Scientist: The target is a eukaryotic archease domain-containing protein. What is the site like?

Colleague: A helix bearing acidic and aromatic side chains, with neighbouring strands and loops that add more negative charge.

Scientist: Here is the target: MGEIKEEDWHLPEIKYEYLDHTADMQIHSWGNTVEEAFEQCANGMFGCMTDTDYIEMAETQEIEAEGHDMLSLLFHFLDEFLFLFSAEPYFVAKKVEILEFDKEQFRIKARGFGEQFIIGKHPQRHEVKAITYSNMQVNQTEDGLTHIHVIVDI

And the starting three-helix minibinder: VSAEEFRRRAAPLMEAFRRQVAYFRERAEEAERGDDDEAARYFFNAEDFREYVAYLRRRLLRRLLAWLQ

Here is the predicted structure of the unmutated complex.
């Protein structure tokens, strides 16, 4: 389970972008499923903190998140990965994979592929201080894509 | 795991928890005073803040208990 297999080296297409904001960082991500949109939102958050091109997938870290609705689940999902960076093991993910997504109970089990943040290897970008509910959206569009907007406090 | 090792591994998690609670307590106080509309982006009311602190406490306990197994 914690082993990185050969198929895990494949990197997903980037499905996130950063939108203009006066003081903070707004992440817009999308996907063909809500799981993919969540994963891409997490990938975008790590891209706020460092240049993900410098992250090697040397290990995995798993998180579990729970909420009482979709927005609180998204908030806690991102917060769990932010916590992995902010405390031991000081982890930065190159990609995030959702293993389980219970849409009735609002629970997620997910895995990040990456390594410990190393000063001198990984460039320091923004300090993400917190996830916010500001402009937070999880929407499905007519084309079947799921879109996420979240603002992180930097 | 020895008590010394447990305390050493727990210290950074405890510090991260304290910093996070302090950060969000300040945001909740700002919202209560009406000083900053940005504070409302974290909490709609005092109950939301208490619920988030409870969530953070559960996460901390989950991490600490995993080391005792």
């Amino acid at each position: 389970m914690g082993e990185i297999k050969e198929e895990d080296w494949h990197l997903p297409e980037i499905k996130y972008e950063y939108l203009d904001h006066t003081a903070d960082m707004q992440i817009h991500s999308w996907g063909n499923t809500v799981e993919e949109a969540f994963e891409q939102c997490a990938n975008g958050m790590f891209g706020c903190m460092t240049d993900t091109d410098y992250i090697e997938m040397a290990e995995t870290q798993e998180i579990e998140a729970e909420g009482h609705d979709m927005l609180s689940l998204l908030f806690h999902f991102l917060d769990e990965f932010l916590f992995l960076f902010s405390a031991e093991p000081y982890f930065v993910a190159k990609k995030v994979e959702i293993l389980e997504f219970d849409k009735e109970q609002f629970r997620i089990k997910a895995r990040g592929f990456g390594e410990q943040f190393i000063i001198g290897k990984h460039p320091q970008r923004h300090e993400v201080k917190a996830i916010t509910y500001s402009n937070m959206q999880v929407n499905q569009t007519e084309d079947g894509l799921t879109h996420i907007h979240v603002i992180v406090d930097i | 795991v020895s008590a010394e090792e447990f305390r050493r591994r727990a210290a950074p998690l405890m510090e991260a928890f304290r910093r996070q609670v302090a950060y969000f307590r300040e945001r909740a106080e700002e919202a209560e005073r009406g000083d900053d509309d940005e504070a409302a982006r974290y909490f709609f009311n005092a109950e939301d803040f208490r619920e988030y602190v409870a969530y953070l406490r559960r996460r901390l306990l989950r991490r600490l208990l995993a080391w005792l197994q």

Colleague: All structures and changes in binding here are predictions, not measurements.

Scientist: What does Arg41Glu + Arg63Tyr do to the binder? Arg41 in helix 2 forms salt bridges with target Asp24 and Asp153, and Arg63 in helix 3 with target Glu80.

Colleague: Predicted binding is essentially unchanged, so the start remains the template, the best design so far, on which each variant is built and judged. The bridges disappear, but the binder shifts and its Phe44 reaches target Phe75 and Tyr133, possibly compensating.

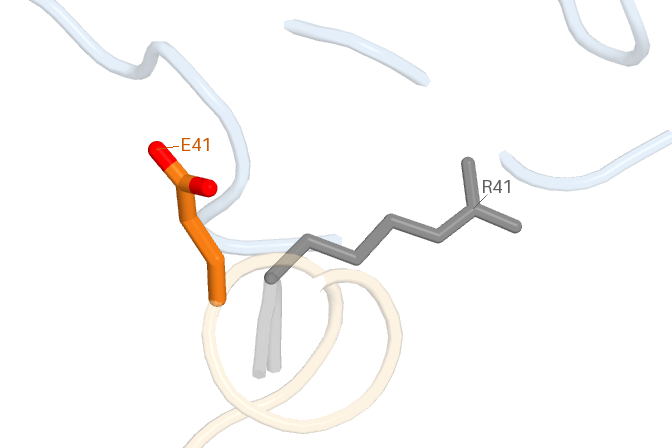
Arg41Glu, old binder overlaid on the new pose, with the old side chain gray and the new orange; target residues, otherwise blue, are too distant to appear. Here and below, any dashes link polar atoms that lie close in one sampled model; only those that persist from model to model count as bonds in the text.

Scientist: And Tyr23Asn + Phe24Asp in helix 1? Tyr23 hydrogen-bonds to target Asp153, and Phe24 rests against target Ala130.

Colleague: Predicted affinity is lower, with no reliable placement of the binder. Shrinking both rings probably costs packing, and aspartate may be repelled by this acidic site.

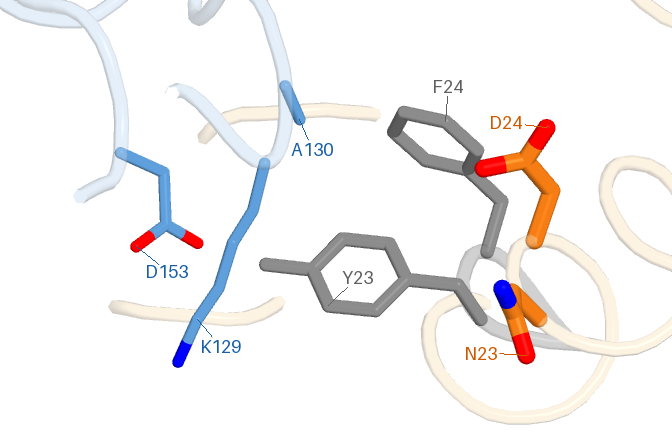
Tyr23Asn + Phe24Asp beside target Lys129, Ala130 and Asp153.

Scientist: What about Pro12Ser + Tyr42Phe? Pro12 in helix 1 grazes target Tyr90, while Tyr42 in helix 2 contacts target Thr132 and hydrogen-bonds to Asp153.

Colleague: Predicted binding is improved, and this becomes the template. Ser12 hydrogen-bonds to the backbone of target Glu88, and Phe42 lies against target Ala130 and Thr132. Binder Arg8 gains a salt bridge to target Glu88, and Arg19 a bond to target Ser86's backbone. Better anchoring of helix 1 may explain it, though neither substitution is isolated.

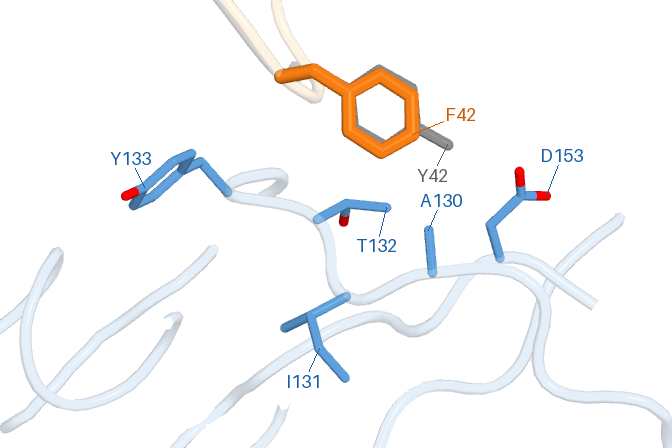
Tyr42Phe beside target Ala130, Thr132 and Asp153.

Scientist: How about Ala16Arg + Gln20Asn in helix 1? Ala16 sits against target Phe83 and Ser86, and Gln20 hydrogen-bonds to target Asp79.

Colleague: The pair is predicted to weaken binding, and the docking becomes uncertain. Arginine may crowd a snug spot, or asparagine may fall short of its partner.

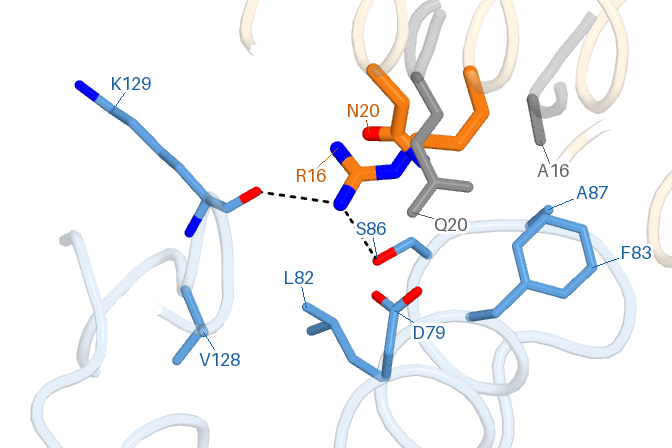
Ala16Arg + Gln20Asn near target Asp79, Phe83 and Ser86.

Scientist: And Arg8His + Arg58Lys? These arginines, in helices 1 and 3, pair with target Glu88 and Glu66 respectively.

Colleague: They are predicted to be harmless, and the template stays. His8 hydrogen-bonds to Glu88, perhaps replacing the bridge. Lys58 hardly reaches Glu66, suggesting that pairing is dispensable.

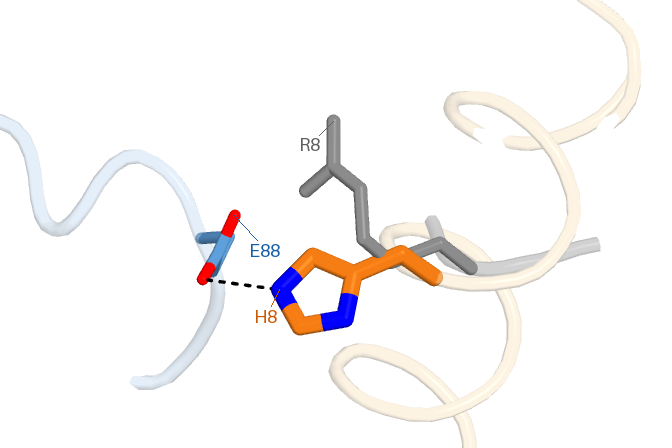
Arg8His with target Glu88.

Scientist: What of Arg59Met + Ala66Arg in helix 3? Arg59 bridges to target Asp79 and lies against Glu80 and Phe83. Binder Ala66 has no lasting contact.

Colleague: Predicted affinity is much higher, and both enter the template. Met59 keeps the packing without the charge, while Arg66 only brushes target Glu62. Binder Tyr52 settles against Asp79, and Gln20 trades its Asp79 bond for contact with Phe83. A nonpolar side chain plausibly suits that ring, though Arg66 could contribute longer-range attraction.

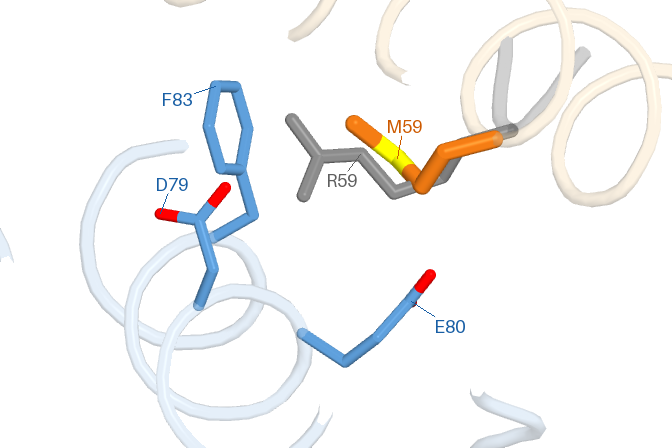
Arg59Met beside target Asp79, Glu80 and Phe83.

Scientist: And Arg19Leu + Tyr52Phe? Arg19 bonds to target Ser86's backbone, while Tyr52 touches target Phe75 and hydrogen-bonds to Asp79.

Colleague: Predicted binding is sharply reduced. Leu19 loses steady contact, and Phe52 keeps only Phe75. Neither new side chain can donate a hydrogen bond, so one or both lost bonds probably matter.

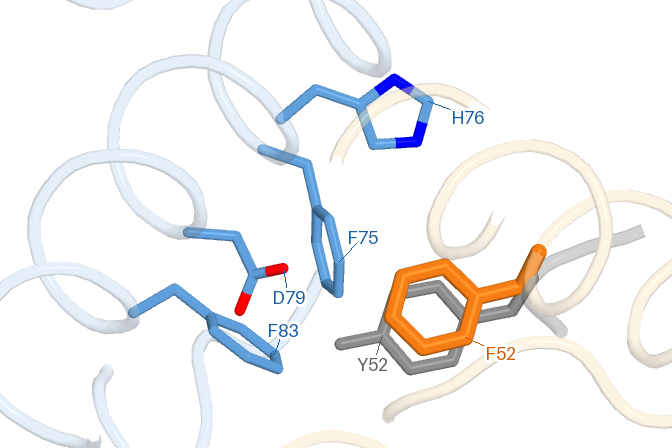
Tyr52Phe near target Phe75, His76 and Asp79.

Scientist: What about Arg8Gln + Leu13Ile in helix 1? Arg8 pairs with target Glu88, and Leu13 touches target Ala87.

Colleague: This variant is far inferior by the score, with no dependable binding arrangement. Losing the charge may hurt, although histidine is tolerated there in an earlier template. Isoleucine, branched near the backbone, may also fit the helix poorly.

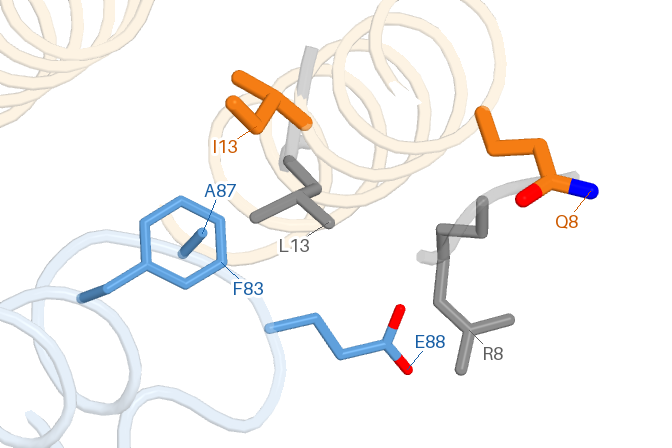
Arg8Gln + Leu13Ile with target Phe83, Ala87 and Glu88.

Scientist: And Arg8Gly + Tyr55Gln? Arg8 has that same bridge, and Tyr55 in helix 3 lies against target Glu66 and His76, hydrogen-bonding to Glu80.

Colleague: Predicted affinity is much lower, and the binder's position is unresolved. Glycine may loosen helix 1, while glutamine lacks tyrosine's broad packing surface.

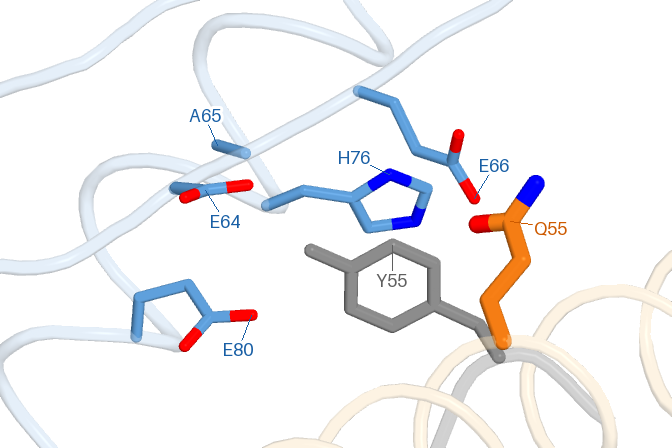
Tyr55Gln, overlaid on the template's pose, near target Glu66, His76 and Glu80.

Scientist: How does Gln20Glu + Arg62Tyr fare? Gln20 touches target Phe83. Arg62 in helix 3 bridges to target Glu80 and bonds to Glu64's backbone.

Colleague: It is predicted to weaken binding greatly, leaving no trustworthy contacts to inspect. Adding an acid while removing a positive charge probably suits this surface badly.

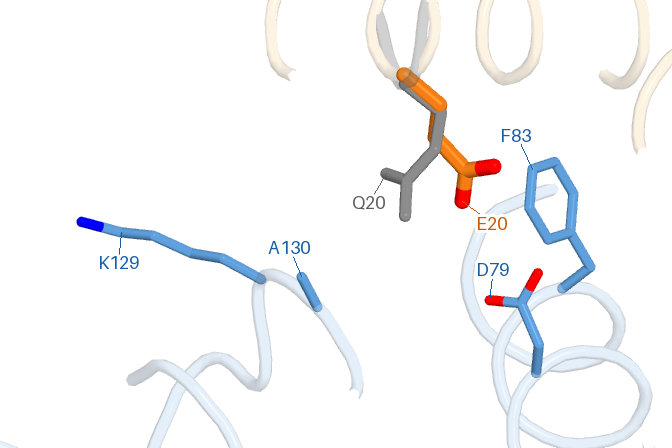
Gln20Glu, overlaid on the template's pose, near target Asp79 and Phe83.

Scientist: And Gln20Arg + Phe42Arg, where the old residues touch target Phe83 and Thr132 respectively?

Colleague: Predicted binding is about the same, so neither is kept. Arg20 bridges to target Asp79 and bonds to Ser86. Arg42 pairs with target Asp24, but binder Arg41 loses that partner, so gains and losses may cancel.

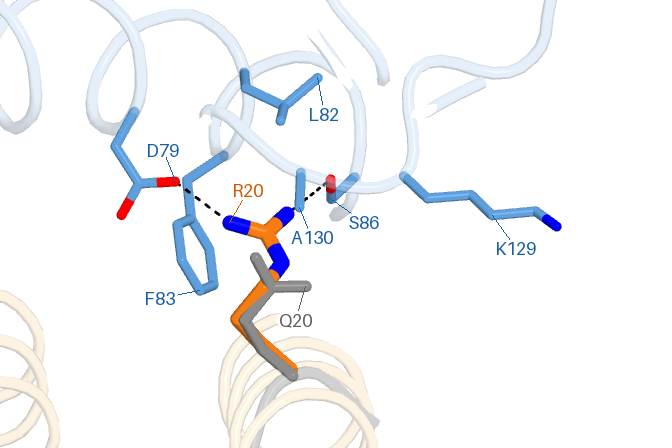
Gln20Arg beside target Asp79, Phe83 and Ser86.

Scientist: What about Phe24Tyr + Arg41Lys? Phe24 contacts target Phe75 and Ala130, and Arg41 bridges to target Asp24 and Asp153.

Colleague: Predicted affinity holds level, and the template stands. Tyr24 keeps the packing and adds a bond to target Ile131's backbone, while Lys41 retains the Asp24 bridge but not the other. Both substitutions probably preserve enough of the original chemistry.

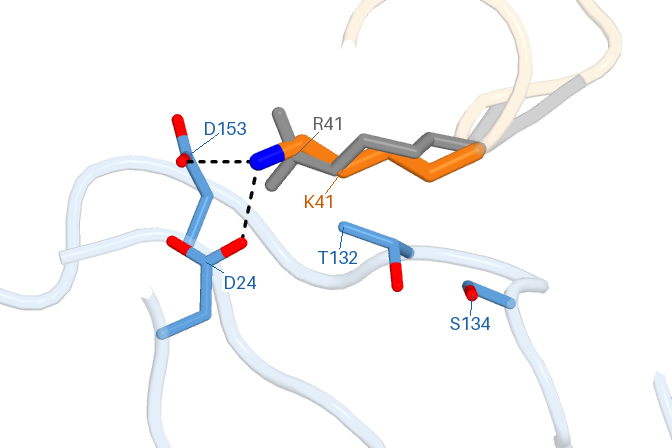
Arg41Lys with target Asp24, Thr132, Ser134 and Asp153.

Scientist: And Ser12Ala + Gln20Tyr? Ser12 hydrogen-bonds to target Tyr90 and Glu88's backbone, and Gln20 meets target Phe83.

Colleague: Together they are predicted to be harmful. Tyr20 bonds to target Asp79, but Ala12 has no steady contact and binder Arg19 loses its bond to target Ser86. The serine hydroxyl may help hold this stretch in place.

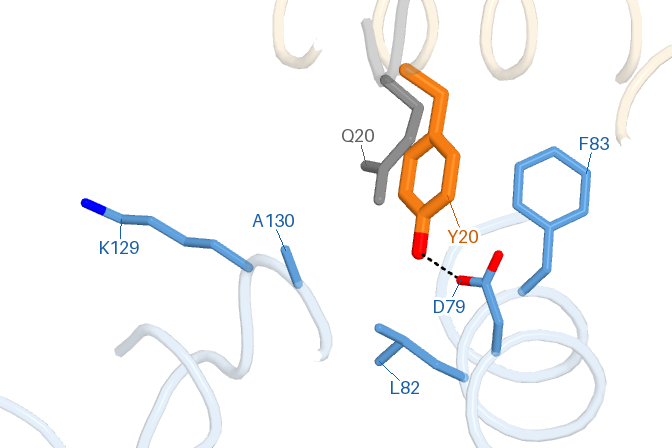
Gln20Tyr near target Asp79, Leu82 and Phe83.

Scientist: What of Phe17Tyr + Arg63Glu? Phe17 in helix 1 skims target Phe83. Arg63 engages target Glu80's side chain and backbone and touches Leu84.

Colleague: Predicted binding is greatly reduced, with no clear docking. Repulsion between Glu63 and Glu80 is plausible, since uncharged tyrosine at 63 is tolerated in the first variant.

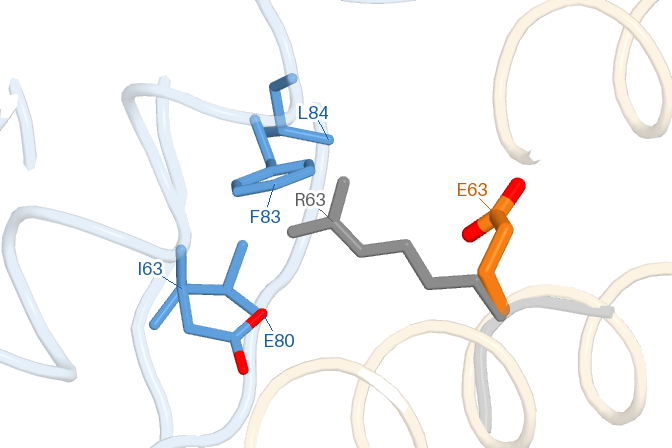
Arg63Glu, overlaid on the template's pose, near target Glu80, Phe83 and Leu84.

Scientist: And Phe42Lys + Phe43Tyr? Phe42 touches target Thr132, while Phe43, in the loop after helix 2, has no stable contact.

Colleague: This pair is predicted to strengthen binding and joins the template. Lys42 bridges to target Asp24 and Asp153, and Tyr43 contacts Thr132 and hydrogen-bonds to Asp153, while binder Arg41 largely withdraws. An amine and a hydroxyl likely complement these acids, though their shares cannot be separated.

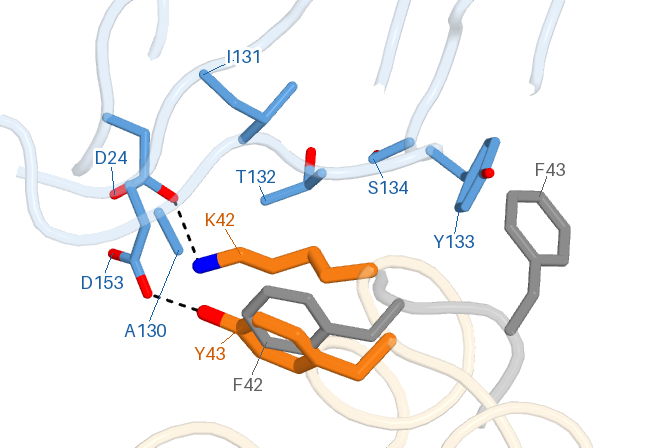
Phe42Lys + Phe43Tyr beside target Asp24, Thr132 and Asp153.

Scientist: How about Ala28Val + Arg41Glu? Ala28 in helix 1 has no regular partner, and Arg41 now just grazes target Ser134.

Colleague: The variant is comparable by the score and is not kept. Neither new residue engages further, consistent with both being peripheral.

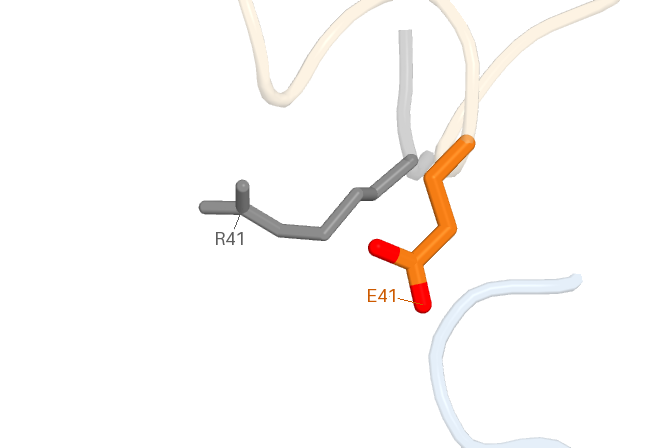
Arg41Glu, with no target residue near enough to draw.

Scientist: And Arg41Glu + Leu61Ala? Arg41 again skims target Ser134, and Leu61 in helix 3 makes no lasting target contact.

Colleague: Predicted binding is effectively unchanged, as is the template. Glu41 only brushes target Tyr133 and Ser134, and Ala61 stays unengaged, so little seems to be at stake.

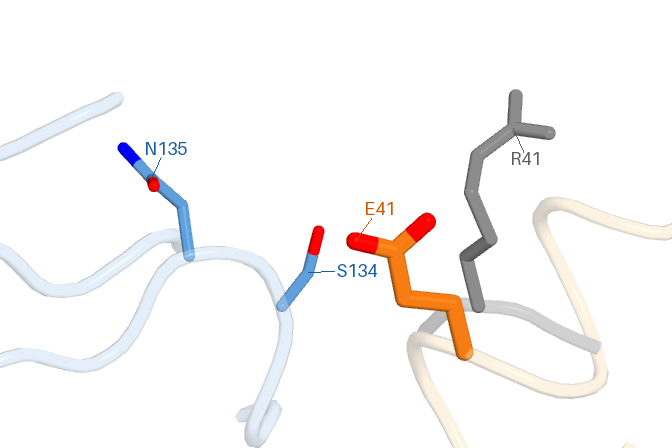
Arg41Glu near target Ser134 and Asn135.

Scientist: What about Gln20Arg + Asp48Glu? Gln20 touches target Phe83, and Asp48 in helix 3 lacks a steady partner.

Colleague: Predicted affinity is similar, so the template remains. Glu48 finds no partner either. Arg20 again bridges to target Asp79 and bonds to Ser86, and the contacts do not explain why that brings no gain.

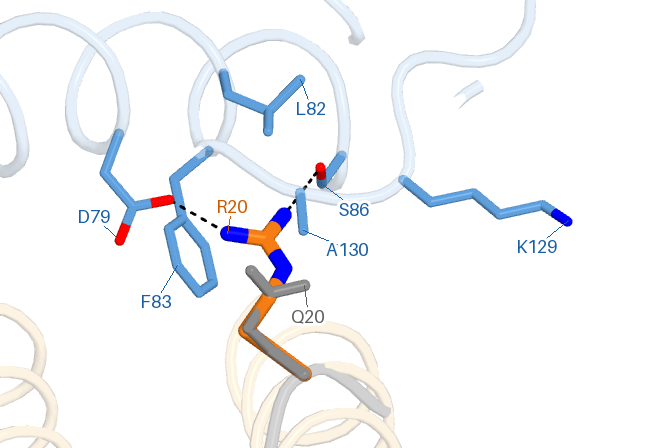
Gln20Arg with target Asp79, Leu82, Phe83 and Ser86.

Scientist: Which design comes out best?

Colleague: The one carrying Pro12Ser + Tyr42Lys + Phe43Tyr + Arg59Met + Ala66Arg, with a confidently modelled interface and predicted binding far above the start's. Its sequence is: VSAEEFRRRAASLMEAFRRQVAYFRERAEEAERGDDDEAARKYFNAEDFREYVAYLRRMLLRRLLRWLQ

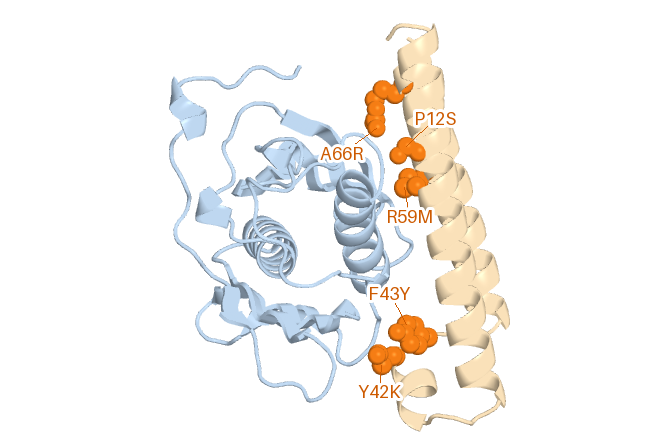
The final complex, target pale blue and binder pale orange, with side chains that differ from the start as orange spheres.

Scientist: So what does this target want from a binder?

Colleague: With substitutions paired, individual roles are inferred. The predictions favor packing around target Phe83, from a small Ala16 and nonpolar Met59, and aromatic residues at binder positions 23 and 24 near target Ala130. Around these they favor hydrogen-bond donors and positive charges: Arg8 and Ser12 for target Glu88, Arg19 for target Ser86, Tyr52 for target Asp79, Tyr55, Arg62 and Arg63 for target Glu80, and Lys42 with Tyr43 for the target's Asp24 and Asp153 patch.

They disfavor acids at binder positions 20, 24 and 63, bulk at 16, and stripping away those rings or donors. Peripheral positions such as 41 tolerate even charge reversal, and an extra salt bridge does not guarantee higher predicted affinity.